Scientist: The target is an ABM domain-containing protein from Pleosporomycetidae.

Target sequence: MAGAVHVIAFITAAPGKKDRILEVLVATAAKIKENEPDTLQYEFYWDEKNGQFVFIEKYKNSDAVTAHRGQPYYSEIKALAEAEQLLAAPIEARLIAPVGGFAR

Starting binder: SRAERLFEQLDEPFQNDLFSLYAAYVQDPDIEVLARSLREIARKNKNDRALELIRSFSDDELIELAELAARDTV

The predicted pose of the binder on its target:
């Protein structure tokens, strides 16, 4: 299996939905922190110009991603976003390779 | 695209295998390894239709198929 898995992801907010999405994300991140010891980094940022939350994610390996995707709140957040029409575009994610830099 | 249509027909175990393959490909790109691994995954999952289509795919279609497994991970 490959080493750590790095993901950059984007959630594009529908008009007026930023605060509702943030509320859901904060609640979900707390559950990730409590239940997913192998999800090593899960941070999200707001890009005002593009109306998007930008996610920086790191998983120990592919099994950790499978565990993350298998959590009940993973499916629930997607169902909630659809039911409340929170998104202006489909969720986008990309796997990326680390090539340099540092974190403290 | 042919990769999108195939991906939509694959079951969850197959899609999980594609994710693991693409994670490895991103860190060490090698199209011949990708192509061989996709055929092995299709055989492992006993999906003869997927195997046949994968054998006909261009390099770009092979990459697209594997990448689709990661497209909405948040």
């Amino acid at each position: 299996m490959a080493g750590a898995v790095h993901v950059i992801a984007f959630i594009t907010a529908a008009p007026g939905k930023k605060d509702r999405i943030l509320e859901v994300l904060v609640a979900t991140a707390a559950k990730i922190k409590e239940n997913e010891p192998d999800t090593l980094q899960y941070e999200f940022y707001w890009d005002e110009k593009n109306g998007q939350f930008v996610f920086i994610e790191k998983y120990k390996n592919s099994d950790a991603v499978t565990a993350h995707r298998g959590q009940p709140y993973y499916s629930e957040i997607k169902a909630l976003a659809e039911a409340e029409q929170l998104l202006a575009a489909p969720i986008e994610a990309r796997l990326i390779a680390p090539v340099g830099g540092f974190a403290r | 695209s042919r990769a999108e249509r195939l991906f939509e027909q694959l079951d969850e175990p197959f899609q999980n295998d594609l994710f693991s393959l693409y994670a490895a490909y991103v860190q060490d790109p090698d199209i011949e390894v990708l192509a061989r691994s996709l055929r092995e995954i299709a055989r492992k999952n006993k999906n003869d239709r997927a195997l046949e289509l994968i054998r006909s795919f261009s390099d770009d279609e092979l990459i697209e198929l594997a990448e689709l497994a990661a497209r909405d991970t948040v």

Colleague: All structures and binding changes here are computed predictions, not measurements.

Scientist: What does Y25F do to the binder?

Colleague: It is predicted to be neutral, so Y25 stays. Neither ring at this helix 2 position makes lasting contact with the target, which probably explains why the hydroxyl is dispensable.

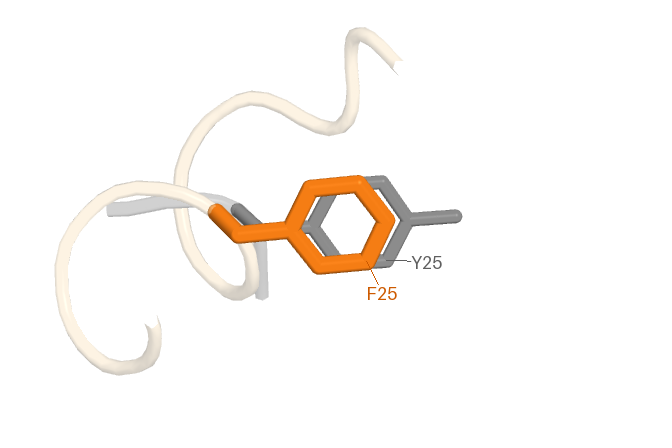
Y25F, with no target residue close enough to draw; close-ups show the old side chain in gray, the new one in orange and target residues in blue. In every panel, a dashed line is a polar contact in that particular model; the discussion ignores those that don't recur across predictions.

Scientist: And A70Y, in helix 5?

Colleague: That swap is expected to hurt. The alanine rests against the target's L95, whereas the tyrosine variant cannot be placed reliably. The ring may be too large for the space, but its contacts are unknown.

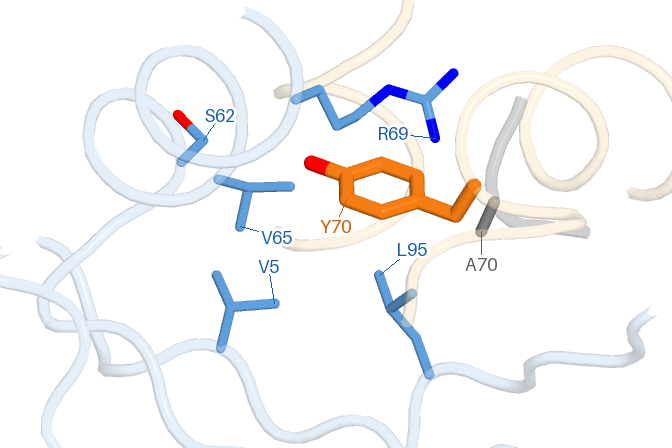
A70Y with target residues V5, V65, R69 and L95.

Scientist: What about V74L, at the end of the binder's tail?

Colleague: It scores level with the starting design and is not kept. Like valine, leucine sits against the target's I11, F55 and I91, with a backbone hydrogen bond to H68. It adds a backbone bond to the target's Y42, while binder D72 loses touch with I91. This hydrophobic patch seems to accept either side chain.

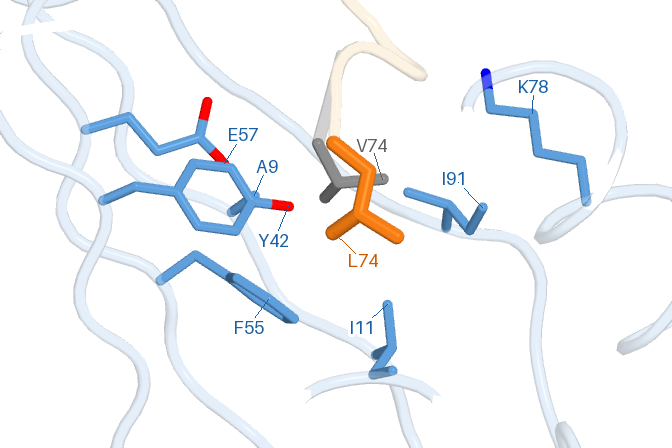
V74L with target residues I11, Y42, F55 and I91.

Scientist: How does A23G fare?

Colleague: It comes out behind in the prediction. The alanine only grazes the target's V5 and L95, and glycine grazes M1 and L95, while binder Q27 gains contact with target A97. Those shifts hardly explain the loss. Glycine's flexibility may destabilize helix 2.

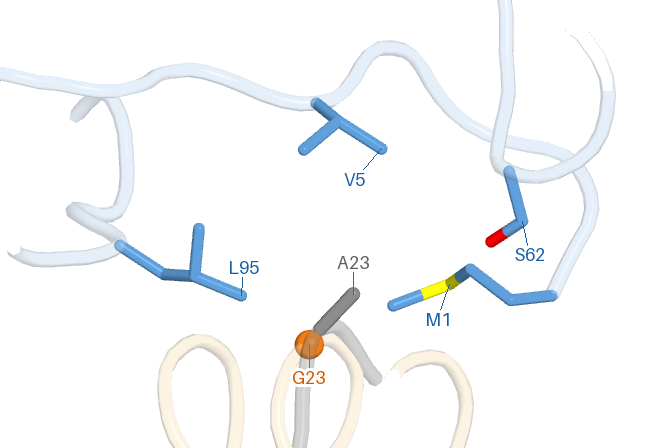
A23G with target residues M1, V5 and L95.

Scientist: And A69G, in helix 5?

Colleague: It is predicted to be deleterious. The binder's A69 hydrogen-bonds through its backbone to the target's R69. Glycine could make that bond too, yet the variant's binding arrangement is uncertain. Perhaps a looser helix no longer holds the backbone in position.

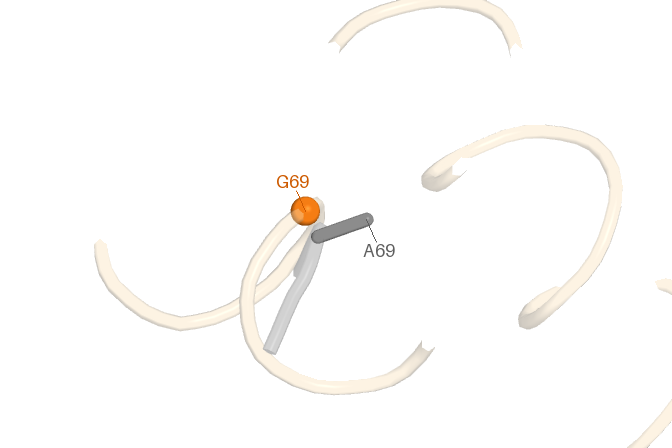
A69G, with no target residue close enough to draw.

Scientist: What happens with S20L?

Colleague: The swap is predicted to be tolerated, without gain, so serine stays. In helix 2, serine brushes the target's M1 and S62, and leucine brushes S62 and T66. Binder F19 also loses contact with target V5. Leucine apparently finds little to bury itself against here.

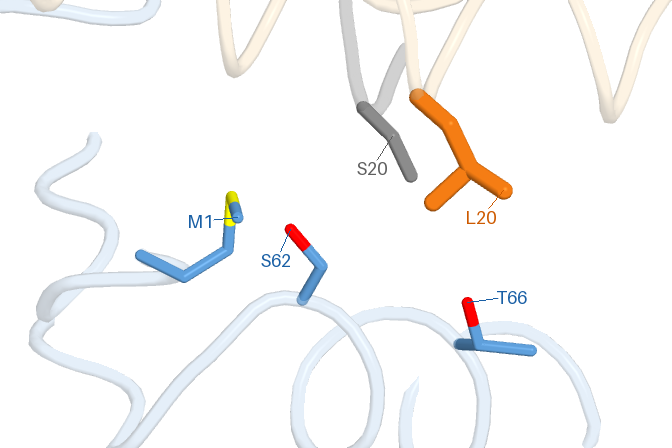
S20L with target residues M1, S62 and T66.

Scientist: Does R71H, in the tail loop, change anything?

Colleague: It is expected neither to help nor to hurt. Both residues hydrogen-bond to the target's A93, backbone to backbone, so the side chain probably matters little to that link. Arginine remains.

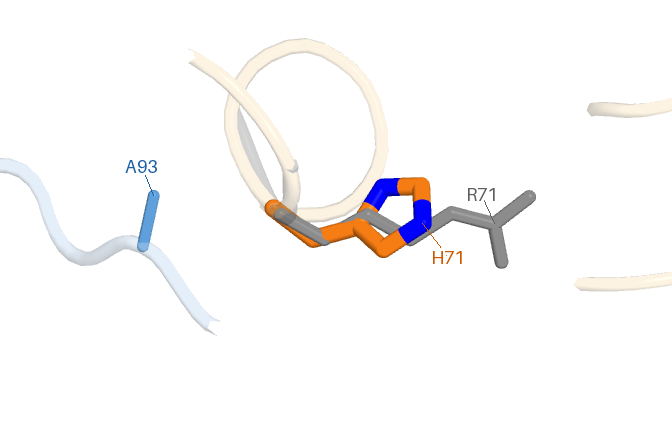
R71H with target residue A93.

Scientist: And T73I, in the same loop?

Colleague: It comes out even in the prediction. Threonine lightly touches target residues including V7, E57, V65 and R69. Isoleucine also reaches Y59 and H68, but its contacts are just as faint. The starting binder is still the best design so far.

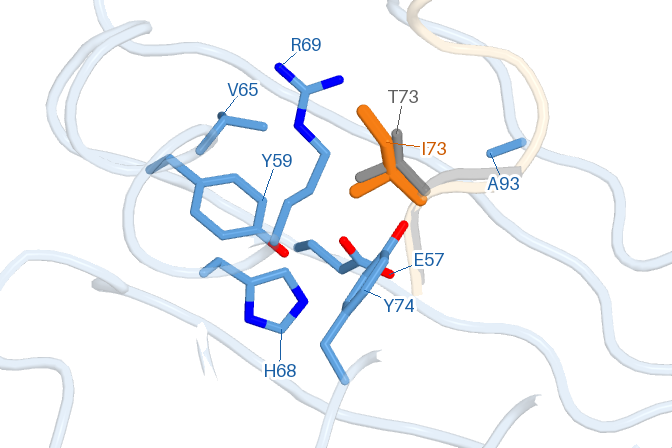
T73I with target residues E57, Y59, V65, H68 and R69.

Scientist: What about Q27K, in helix 2?

Colleague: The prediction is neutral, and the swap is dropped. Glutamine hydrogen-bonds to the backbone of the target's A4, and lysine to the backbones of A2 and A4. Such bonds near a chain end may compete with water and add little.

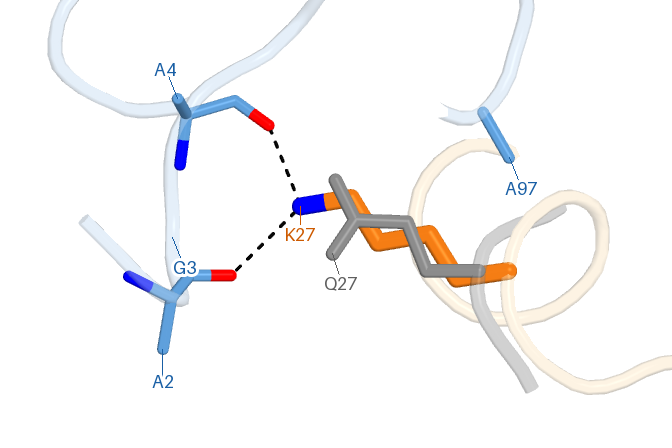
Q27K with target residues A2 and A4.

Scientist: How does F19L compare?

Colleague: It is predicted to be beneficial and becomes the best design so far. Phenylalanine in helix 2 lies against the target's V5, V65 and L95, while leucine meets V65 and T66. In the tail, binder D72 gains a salt bridge to target R69 and a hydrogen bond to target Y74. The smaller side chain may let the binder settle so that these polar contacts form.

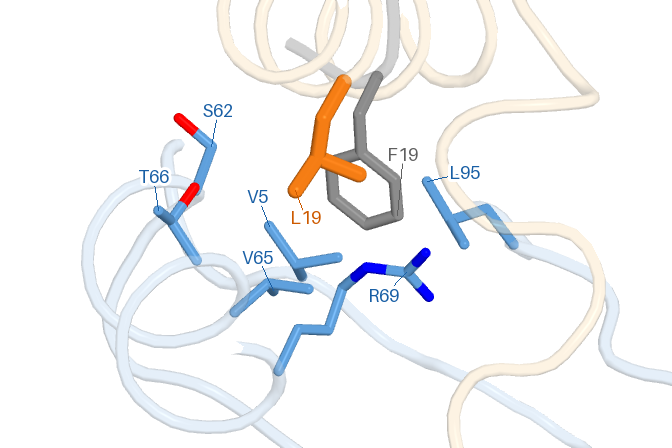
F19L with target residues V5, V65, T66 and L95.

Scientist: With L19 in place, what does D72P do?

Colleague: It is predicted to be severely damaging. The aspartate forms salt bridges with the target's R69 and K78, hydrogen-bonds to Y74, and nestles against K78 and I91. Proline keeps the backbone bonds to Y74 and K78 and leans on R69, but has no charge or side-chain hydrogen bonding to offer. Binder R71 also loses its backbone bond to target A93, and new contacts from binder L19 and V74 do not compensate. Lost charge and a constrained backbone could both contribute.

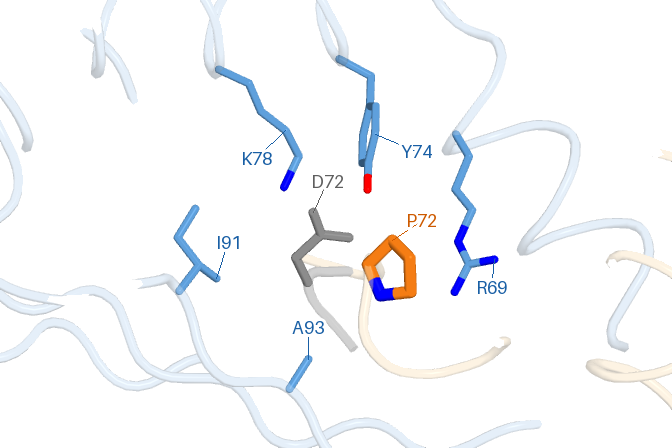
D72P with target residues R69, Y74, K78 and I91.

Scientist: What about Y25F, now on the L19 design?

Colleague: It scores about the same as the best design so far. Neither ring engages the target consistently in this background either, and tyrosine is retained.

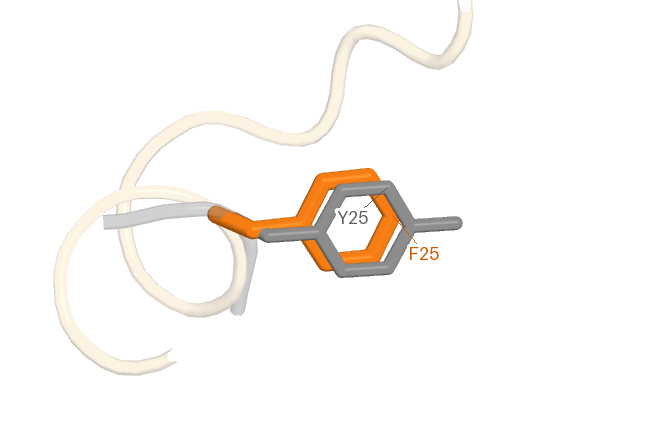
Y25F, with no target residue near enough to show.

Scientist: And A66V, in helix 5?

Colleague: It comes out ahead in the prediction and joins F19L in the best design so far. Neither alanine nor valine has a persistent contact with the target. Elsewhere, binder Y22 gains a hydrogen bond to the backbone of target L95, while binder L19 lets go of T66, and V26 of I96 and A97. Valine may adjust how the binder's helices fit together, though the contacts do not establish the cause.

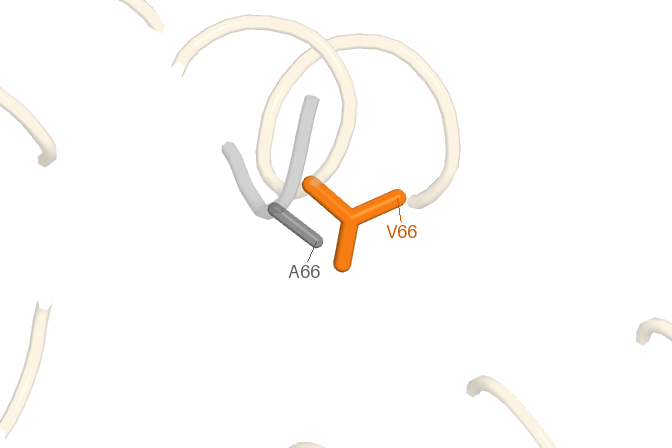
A66V, with no target residue close enough to draw.

Scientist: How does D72L fare on that design?

Colleague: It scores far below it. Leucine merely rests against the target's R69, giving up the salt bridges and the hydrogen bonds to Y74 and K78. The pose shifts as well: binder A70, T73 and V74 lose contacts with target L95, R69 and I11, respectively, while Q15, N16 and L19 pick up others. Since proline and leucine both fare badly, the negative charge between the target's R69 and K78 looks important.

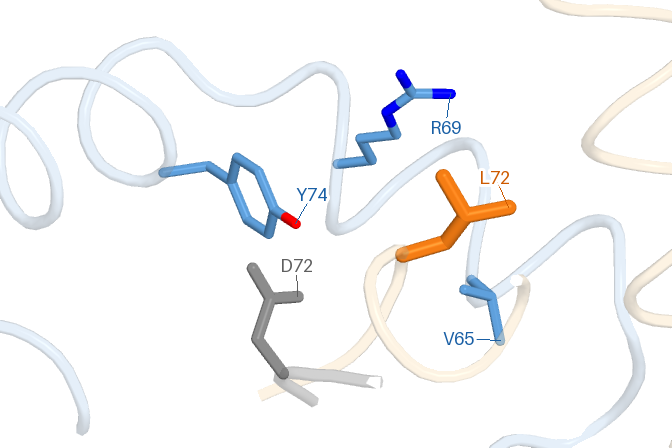
D72L, with the old binder laid onto the new pose, near target residues V65, R69 and Y74.

Scientist: What does A70W do?

Colleague: It is expected to hurt a great deal. Tryptophan extends beyond alanine's contact with target L95 to reach V5, V7 and V65, and binder Q27 bonds to the backbone of target A4. However, binder Y22 and D72 lose hydrogen bonds to target L95 and Y74, and binder V74 leaves I11. Together with the tyrosine result, this suggests that a large ring here disturbs the surrounding interface.

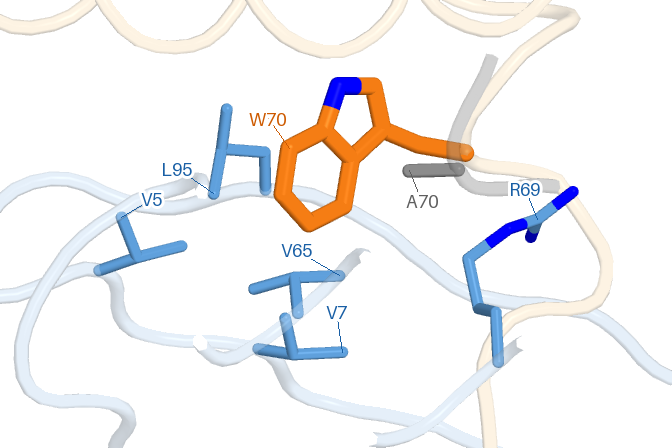
A70W with target residues V5, V7, V65 and L95.

Scientist: And T73F?

Colleague: That variant falls behind in the prediction. In the current design, threonine hydrogen-bonds to the target's R69. Phenylalanine instead presses against target V7, Y59, V65, H68 and Y74. Binder Q15 and N16 now bond to R69, while D72 loses its salt bridge there and its hydrogen bonds to Y74. Isoleucine is tolerated in the starting design, so the ring's bulk may matter more than the missing hydroxyl, although the backgrounds differ.

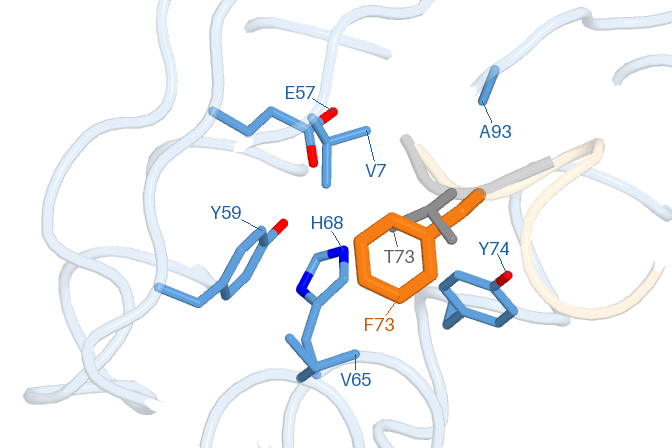
T73F with target residues V7, Y59, V65, H68 and Y74.

Scientist: Which design is best overall?

Colleague: The one carrying F19L/A66V. It scores far above the start in the prediction, and its interface is modelled with confidence.

Final binder: SRAERLFEQLDEPFQNDLLSLYAAYVQDPDIEVLARSLREIARKNKNDRALELIRSFSDDELIELVELAARDTV

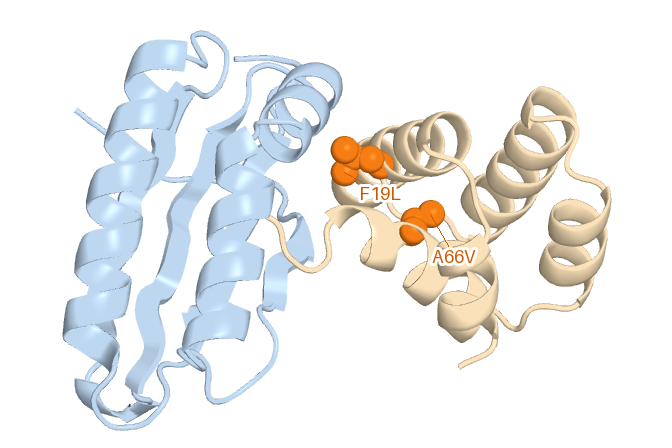
The final complex, with the target in pale blue, the binder in pale orange and the side chains that differ from the start as orange spheres.

Scientist: What does this target want from a binder?

Colleague: The predictions favor a tail that combines charge pairing with hydrophobic contact. Binder position 72 is best served by aspartate, pairing with the target's R69 and K78 and bonding to Y74. Position 74 takes valine or leucine against the target's I11, F55 and I91. Between them, a modest side chain suits position 73, where threonine bonds to R69.

On the helices, they favor leucine over phenylalanine at binder position 19, against target V65, with binder Y22, V26 and a small A70 gathered around target L95. Valine is preferred to alanine at 66, apparently for an indirect reason.

They argue against glycine at binder positions 23 and 69, aromatic rings at 70 and 73, and proline or leucine at 72. Extra hydrophobic contact is not expected to help when it comes at the cost of the polar network around binder D72.